How does a binder cover exposed hydrophobic side chains while also satisfying the charges around them? That is the problem at this site on a PIN domain-containing protein, where helices and loops place phenylalanines, prolines and alanines beside acidic and basic residues. The binder is a nanobody, numbered sequentially along its chain. All structures and shifts in binding here come from computation, not experiment.

Target: MHSIVLDTSVIVGALRSGQGAGNALLREVAQGNLELLATPALFFEYEEVLKRAEHRIVTAMSEDAVDRFLAALASACRPVEIRYRWRPQLPDANDEMLLEAAVNGQADALVTYNLKHFRTASVRFGLRVMQPGTFLMEMRDG

Starting nanobody: QVQLQESGGGLVQPGGSLRLSCAASGTTIRNNLLGWYRQAPGKERELVASIWGERVTDYAESVEGRFTISRDNVKNTLYLQMNSLKPEDTAMYYCRDMLGRSWGQGTQVTVSS

The predicted pose of the binder on its target:
């Protein structure tokens, strides 16, 4: 079974549109076909971002709906413990958090739209970094 | 609903220690992702320590090795052991359940000589 870390922006996009690859990936997680990995800190970021007014407007979700989604997501998620730390490789602390989760969790991929943010880190850590649609296609073909 | 209340703050000298407590009431806090935030004057709140379940912990780089988060499920209490305190740790400290909607009053930690 494949395992991934999701960039927060992928989750926001998935909740905004039921027709996108991000939403399809969330459905695979819910069905037990895909494993979502996160550290505690990353999951708190999911909560913080999804509760921002600007994001709740585009997802059309009340705070109650966000809470229900996060509770379901947390129950389907495998928590990742940080065992390896390194000097920061990325200028954005949020991107560093994603890298940390993916490397420590031994994820098959980090799924994000911001591929260029991770180009050097991908090579250094041997981490696959992919857009949602690309990963979904590989999961279905493989 | 779970209600969380912070205590244990105070004034300490650099290098000192404090243990913060966060008591939960209401129904169950079995789940599961809990954390400590802090907010210094004029700054945004930041997550400094978190625990998922009983054993999966995470720490901000600025506190790693000095702070230890733990929980006691019998007492329904979350703890933050803070050692080797620095002036930079001066802040209001808040505990949080992931599903919480509001911030409590917090507990003040002041580190000064």
């Amino acid at each position: 079974m494949h395992s991934i870390v999701l960039d927060t922006s992928v989750i926001v996009g998935a909740l905004r549109s039921g027709q996108g690859a991000g939403n399809a990936l969330l459905r695979e997680v819910a069905q037990g076909n895909l494993e979502l990995l996160a550290t505690p800190a990353l999951f708190f970021e999911y909560e913080e971002v999804l509760k921002r007014a600007e994001h709740r407007i585009v997802t059309a979700m009340s705070e109650d709906a966000v809470d229900r989604f996060l509770a379901a997501l947390a129950s389907a998620c495998r928590p990742v413990e940080i065992r390896y730390r390194w000097r920061p490789q990325l200028p954005d602390a949020n991107d560093e958090m994603l890298l940390e989760a993916a490397v420590n969790g031994q994820a098959d991929a980090l799924v994000t739209y911001n591929l260029k943010h991770f180009r050097t880190a991908s090579v250094r850590f041997g981490l696959r970094v992919m857009q949602p649609g690309t990963f979904l296609m590989e999961m279905r073909d493989g | 609903q779970v209600q969380l209340q912070e205590s244990g703050g105070g004034l300490v000298q650099p290098g000192g220690s404090l243990r913060l407590s966060c008591a939960a009431s209401g129904t169950t806090i079995r789940n599961n992702l809990l954390g400590w935030y802090r907010q210094a004057p004029g700054k945004e709140r930041e997550l400094v320590a978190s625990i998922w379940g009983e054993r999966v912990t995470d720490y901000a780089e600025s506190v790693e090795g000095r702070f230890t988060i733990s929980r006691d499920n019998v007492k329904n209490t979350l703890y933050l052991q803070m050692n080797s305190l620095k002036p930079e740790d001066t802040a209001m400290y808040y505990c949080r359940d992931m599903l919480g909607r509001s911030w409590g009053q917090g507990t003040q930690v002041t580190v000064s000589s």

Initially, the nanobody's CDR2 lies over target P40 and P79, its framework covers target F44, and its CDR3 meets the acidic target residues E47, D64 and D67. Each mutant is built on and compared with the reference, meaning the best design so far.

What does V56N do in CDR2?

Result: It is expected to reduce affinity. Binder V56 rests against target P40, P79 and E81, whereas the mutant cannot be placed reliably. A polar amide is probably a poor partner for two proline rings.

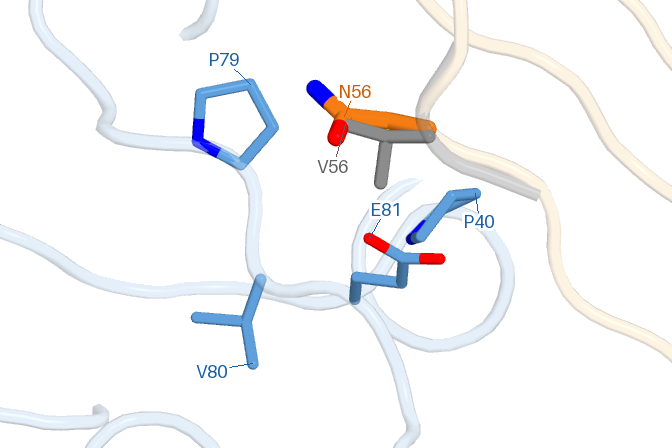
V56N laid onto the reference pose near target P40, P79 and E81, with the old side chain gray, the new one orange and target residues blue. In every panel, a dashed line is a polar contact in that particular model; a bond that most other predictions lack is treated as absent in the text.

How does S50H+T57V+D58N fare in the same loop?

Result: The mutant underperforms in silico and has no dependable pose. In the reference, binder S50 contacts target F44, binder T57 grazes target P40, and binder D58 touches target P40, hydrogen-bonds to the A41 backbone and pairs with R85. Crowding or lost polar bonds could be responsible, but the mutations cannot be separated.

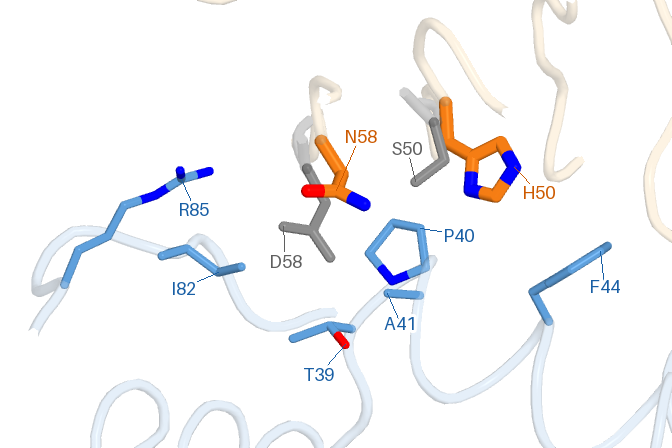
S50H and D58N near target P40, A41, F44 and R85.

What happens when R96K exchanges one positive side chain for another in CDR3?

Result: The exchange is expected to enhance affinity, and this mutant becomes the reference. Both residues form a salt bridge with target E47 and sit near the like charge of target K51, so the contacts do not explain the gain.

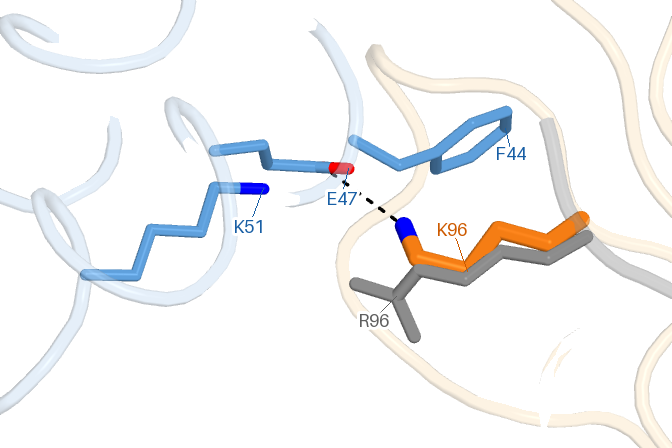
R96K beside target F44, E47 and K51.

Does the branched side chain of M98I suit CDR3?

Result: It underperforms in silico. Both residues touch target F43 and E47, but isoleucine trades target L70 for F44. The longer, more flexible methionine may span the site better in this setting.

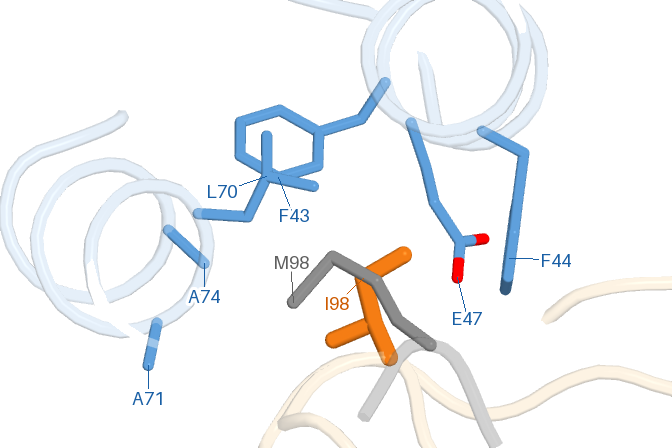
M98I among target F43, F44, E47 and L70.

What comes of adding a long, charged side chain to CDR1 with G35R?

Result: Enhanced affinity is expected, and G35R joins R96K in the reference. Glycine only brushes target F44, while arginine forms a salt bridge with target E47. That pairing apparently outweighs the contacts lost by binder L33, with target P40 and F44, and by binder S50, with target F44.

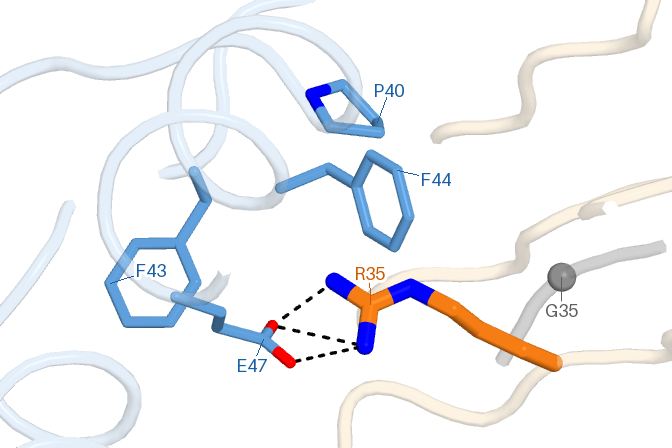
G35R near target P40, F43, F44 and E47.

How does L33V+S50G+R55K, spanning CDR1 and CDR2, compare?

Result: It underperforms badly in silico. Binder V33 touches target F43 and F44, where leucine touches only F43. Binder position 50 stays at the margin, and position 55 makes no lasting contact. Elsewhere, binder L99 loses target A71, but gains include a salt bridge from binder D58 to target R85. These shifts leave the large drop unexplained.

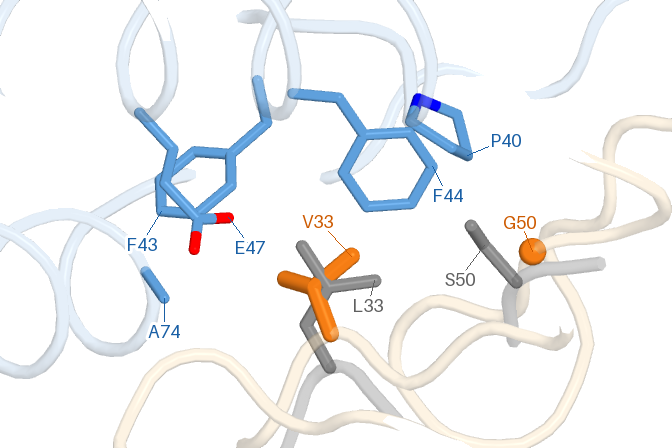
L33V and S50G near target P40, F43 and F44.

What if D58G removes an acidic side chain from CDR2?

Result: Predicted affinity is about the same, and the reference stands. In this reference, binder D58 simply leans on target P40, without its original polar bonds. Glycine gives up most of that contact, which seems to contribute little.

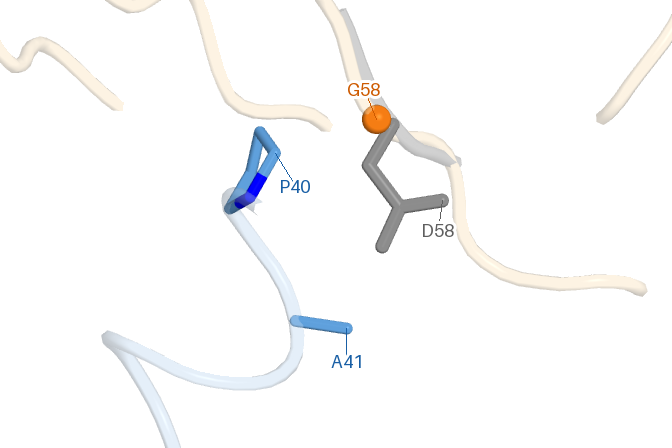
D58G beside target P40 and A41.

How does CDR2 respond to S50E+R55H+T57H?

Result: The combination is expected to reduce affinity sharply. Binder S50 and T57 only skim target P40, and binder R55 has no stable partner, yet the mutant yields no trustworthy pose. One possibility is that glutamate brings an unpaired charge near the hydrophobic patch, though the histidines may also matter.

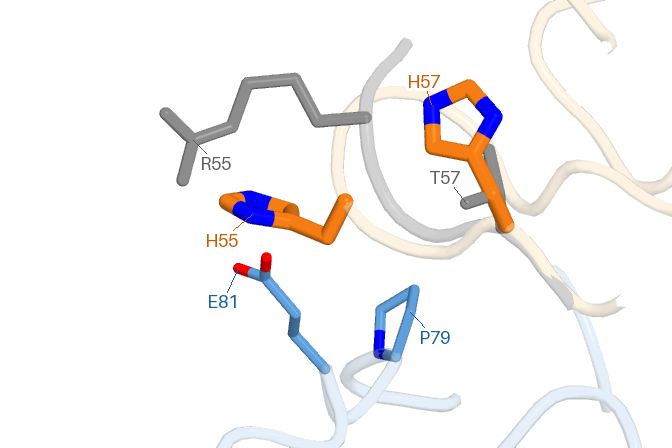
R55H and T57H laid onto the reference pose near target P79 and E81.

What does shortening a CDR3 side chain with L99V do?

Result: The mutant is about level with the reference in silico and is not kept. Leucine lies against target A71, while valine only grazes target D67 and A71, and binder V56 loses target E81. Neither lost contact appears decisive.

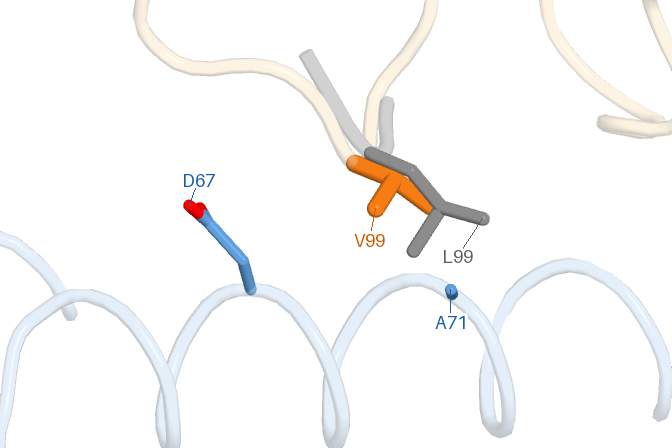
L99V beside target D67 and A71.

What follows from R35K+L99G+R101L, across CDR1 and CDR3?

Result: A large reduction in affinity is expected. Binder K35 keeps the salt bridge with target E47 and adds contact with F44. However, binder G99 loses the packing against target A71, and binder L101 cannot retain arginine's salt bridge with target D64. A loosened CDR3 is a plausible cause, although no mutation is isolated.

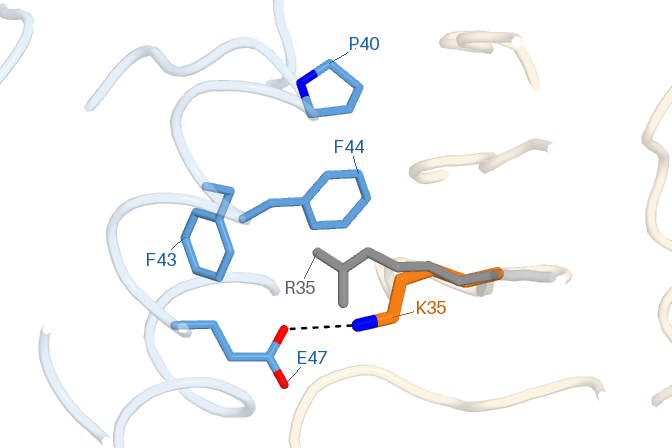
R35K near target F43, F44 and E47.

How does R35V behave on its own?

Result: It underperforms by a wide margin in silico. Valine cannot replace the salt bridge to target E47, and no reliable bound arrangement emerges. This reference may depend on that charge pair, or the position may tolerate a branched side chain poorly.

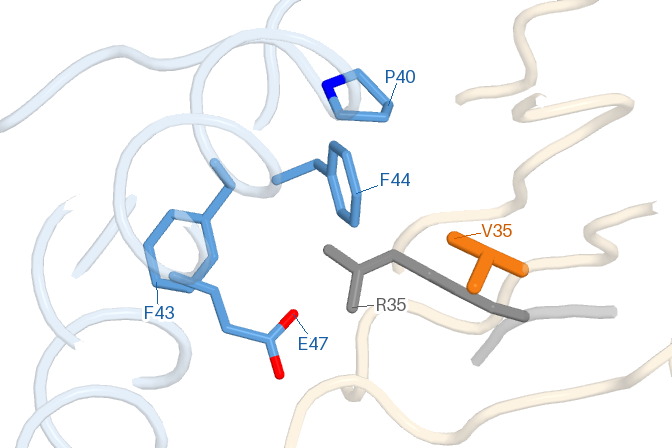
R35V near target P40, F43, F44 and E47.

What does one more carbon do in V56L?

Result: It is expected to reduce affinity greatly. Leucine keeps valine's contacts with target P40, P79 and E81 and adds V80, so lost contacts are not the explanation. Together with V56N, this suggests that the position favors valine's compact shape as well as its hydrophobicity.

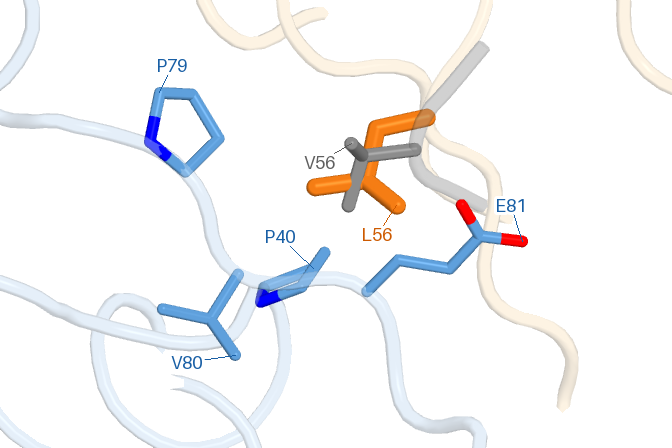
V56L against target P40, P79, V80 and E81.

Where does R35Y+W52V+T57V leave the design?

Result: The mutant strongly underperforms in silico, and its placement is uncertain. Binder W52 normally spreads across target A38, T39, P40, F43, A74, C77 and P79, a surface far too broad for valine. Losing it is probably costly, but the salt bridge from binder R35 to target E47 disappears too, and the peripheral T57 also changes, so the blame cannot be assigned.

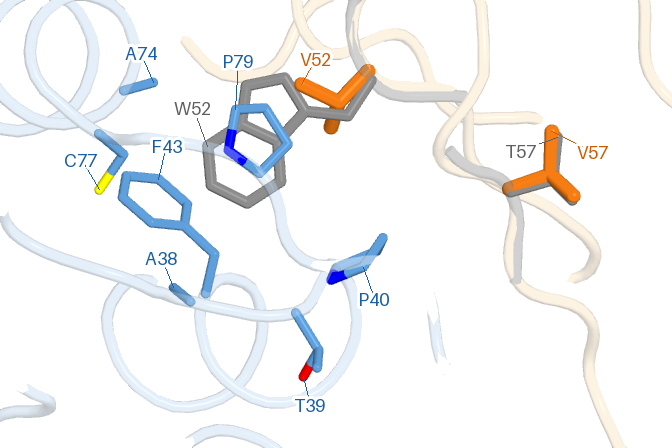
W52V and T57V laid onto the reference pose near target P40, F43, A74 and P79.

What happens when S50I makes this CDR2 position hydrophobic?

Result: Reduced affinity is expected. Isoleucine presses on target P40, which serine hardly reaches, and binder V56 gains target V80. The added contacts do not account for the decline, though the extra bulk may disturb how the loop sits.

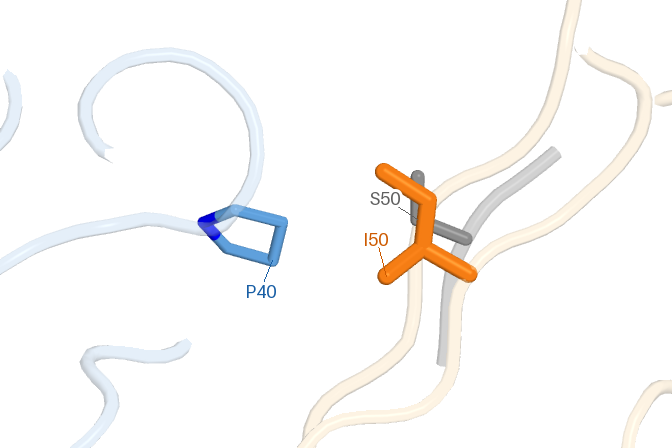
S50I beside target P40.

How does M98I fare now that binder R35 is present?

Result: It roughly matches the reference in silico, and methionine stays. Isoleucine loses target A71 and A74 but holds F43, E47 and L70. Keeping target L70 this time may be why the earlier penalty is absent.

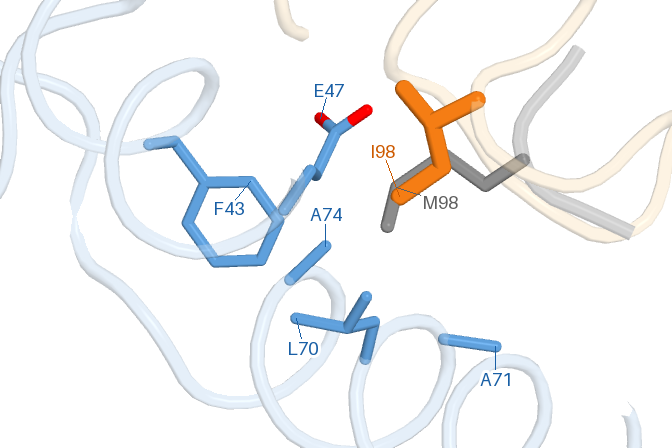
M98I among target F43, E47, L70, A71 and A74.

What does K96R+L99N+R101M do to CDR3?

Result: It is expected to enhance affinity greatly, and the mutant becomes the reference. Binder K96 has no steady contact by this stage, whereas the restored arginine bridges to target E47 and D67, though still near K51. Binder N99 leaves target A71 to touch A74 and hydrogen-bond with S75. Binder M101 gives up the salt bridge to target D64 and lies along D67, R68 and A71. Meanwhile, binder V56 gains target V80 and binder M98 loses target F43. The loop seems to fit the helical surface better, with the credit belonging to the mutations as a set.

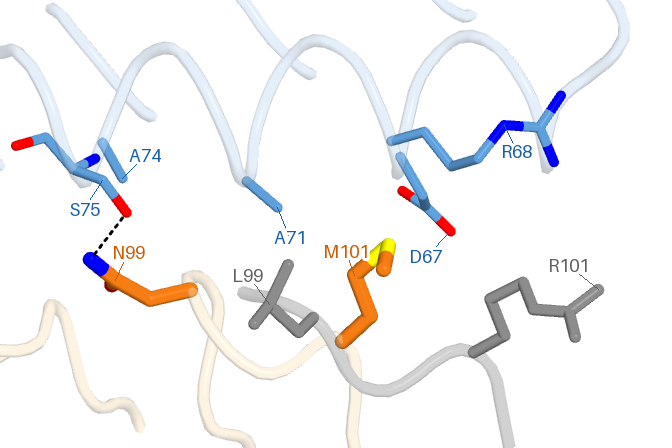
L99N and R101M, with the old binder laid onto the new pose, near target D67, R68, A71, A74 and S75.

What is the effect of R35S in this setting?

Result: Little change in affinity is expected, and arginine is retained. Serine loses the salt bridge to target E47 and just brushes F44. Binder L33 and S50 regain target F44, while binder M98 swaps target L70 for F43. That repacking, with binder R96 available to pair with target E47, may compensate.

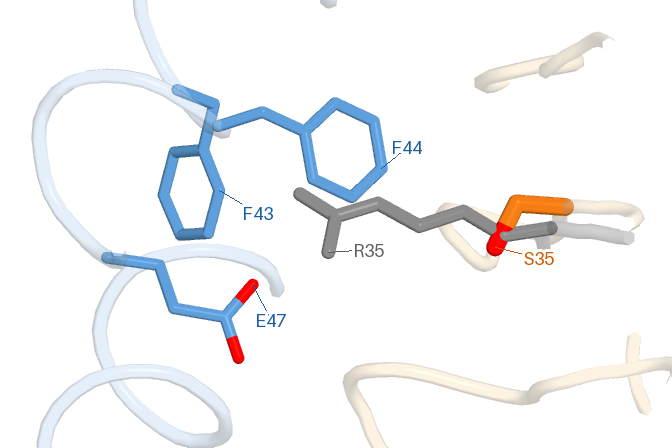
R35S near target F43, F44 and E47.

How does CDR2 take the long, positive side chain of S50R?

Result: The mutant underperforms severely in silico. Serine makes only glancing contact with target P40, and with arginine no credible pose is found. Bulk and charge probably fit poorly so close to the hydrophobic patch.

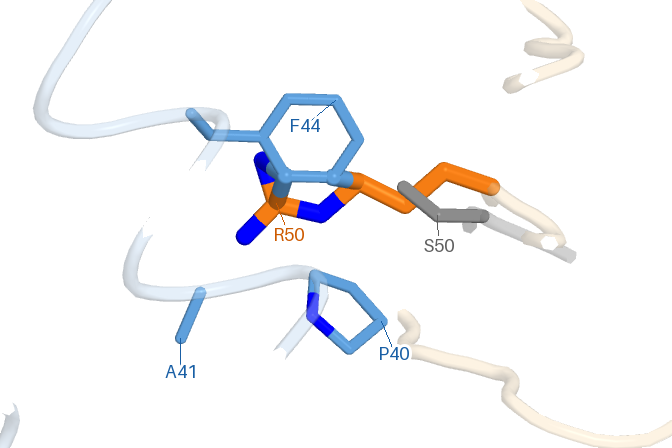
S50R near target P40, A41 and F44.

The best design overall is G35R+L99N+R101M, with position 96 back at its original arginine. It far outperforms the starting nanobody in silico, and its interface is modelled with confidence.

Final nanobody: QVQLQESGGGLVQPGGSLRLSCAASGTTIRNNLLRWYRQAPGKERELVASIWGERVTDYAESVEGRFTISRDNVKNTLYLQMNSLKPEDTAMYYCRDMNGMSWGQGTQVTVSS

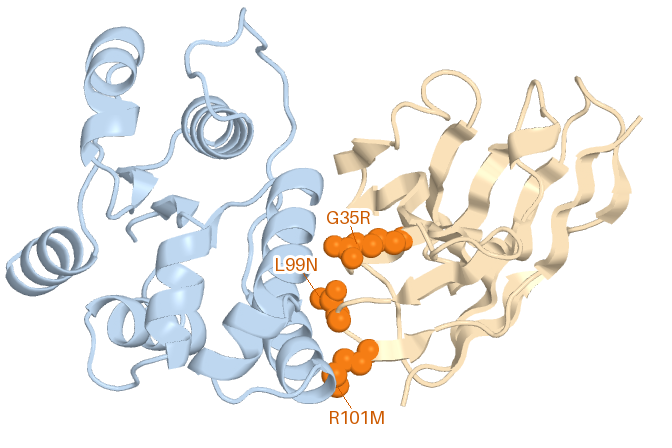
The whole final complex, with the target pale blue, the binder pale orange and side chains that differ from the start as orange spheres.

What does this target want from a binder? The predictions favor hydrophobic cover for target P40, F43, F44 and P79, supplied by the binder's broad aromatic W52, compact V56, and leucines L33 and L47. They also favor a positive partner for target E47, from binder R35 or R96, with R35 replaceable by serine once the revised CDR3 is in place. Along the target helix from D67 to S75, the favored binder combination is charged R96, flexible hydrophobic M98 and M101, and hydrogen-bonding N99.

The predictions argue against asparagine or leucine at binder position 56, and against leaving target E47 unpaired. They also favor keeping the small binder S50: isoleucine and arginine each underperform alone, as does every combination tried that replaces it. Extra contacts at positions 50 and 56 bring no predicted benefit, so side-chain fit appears to matter more there than added bulk.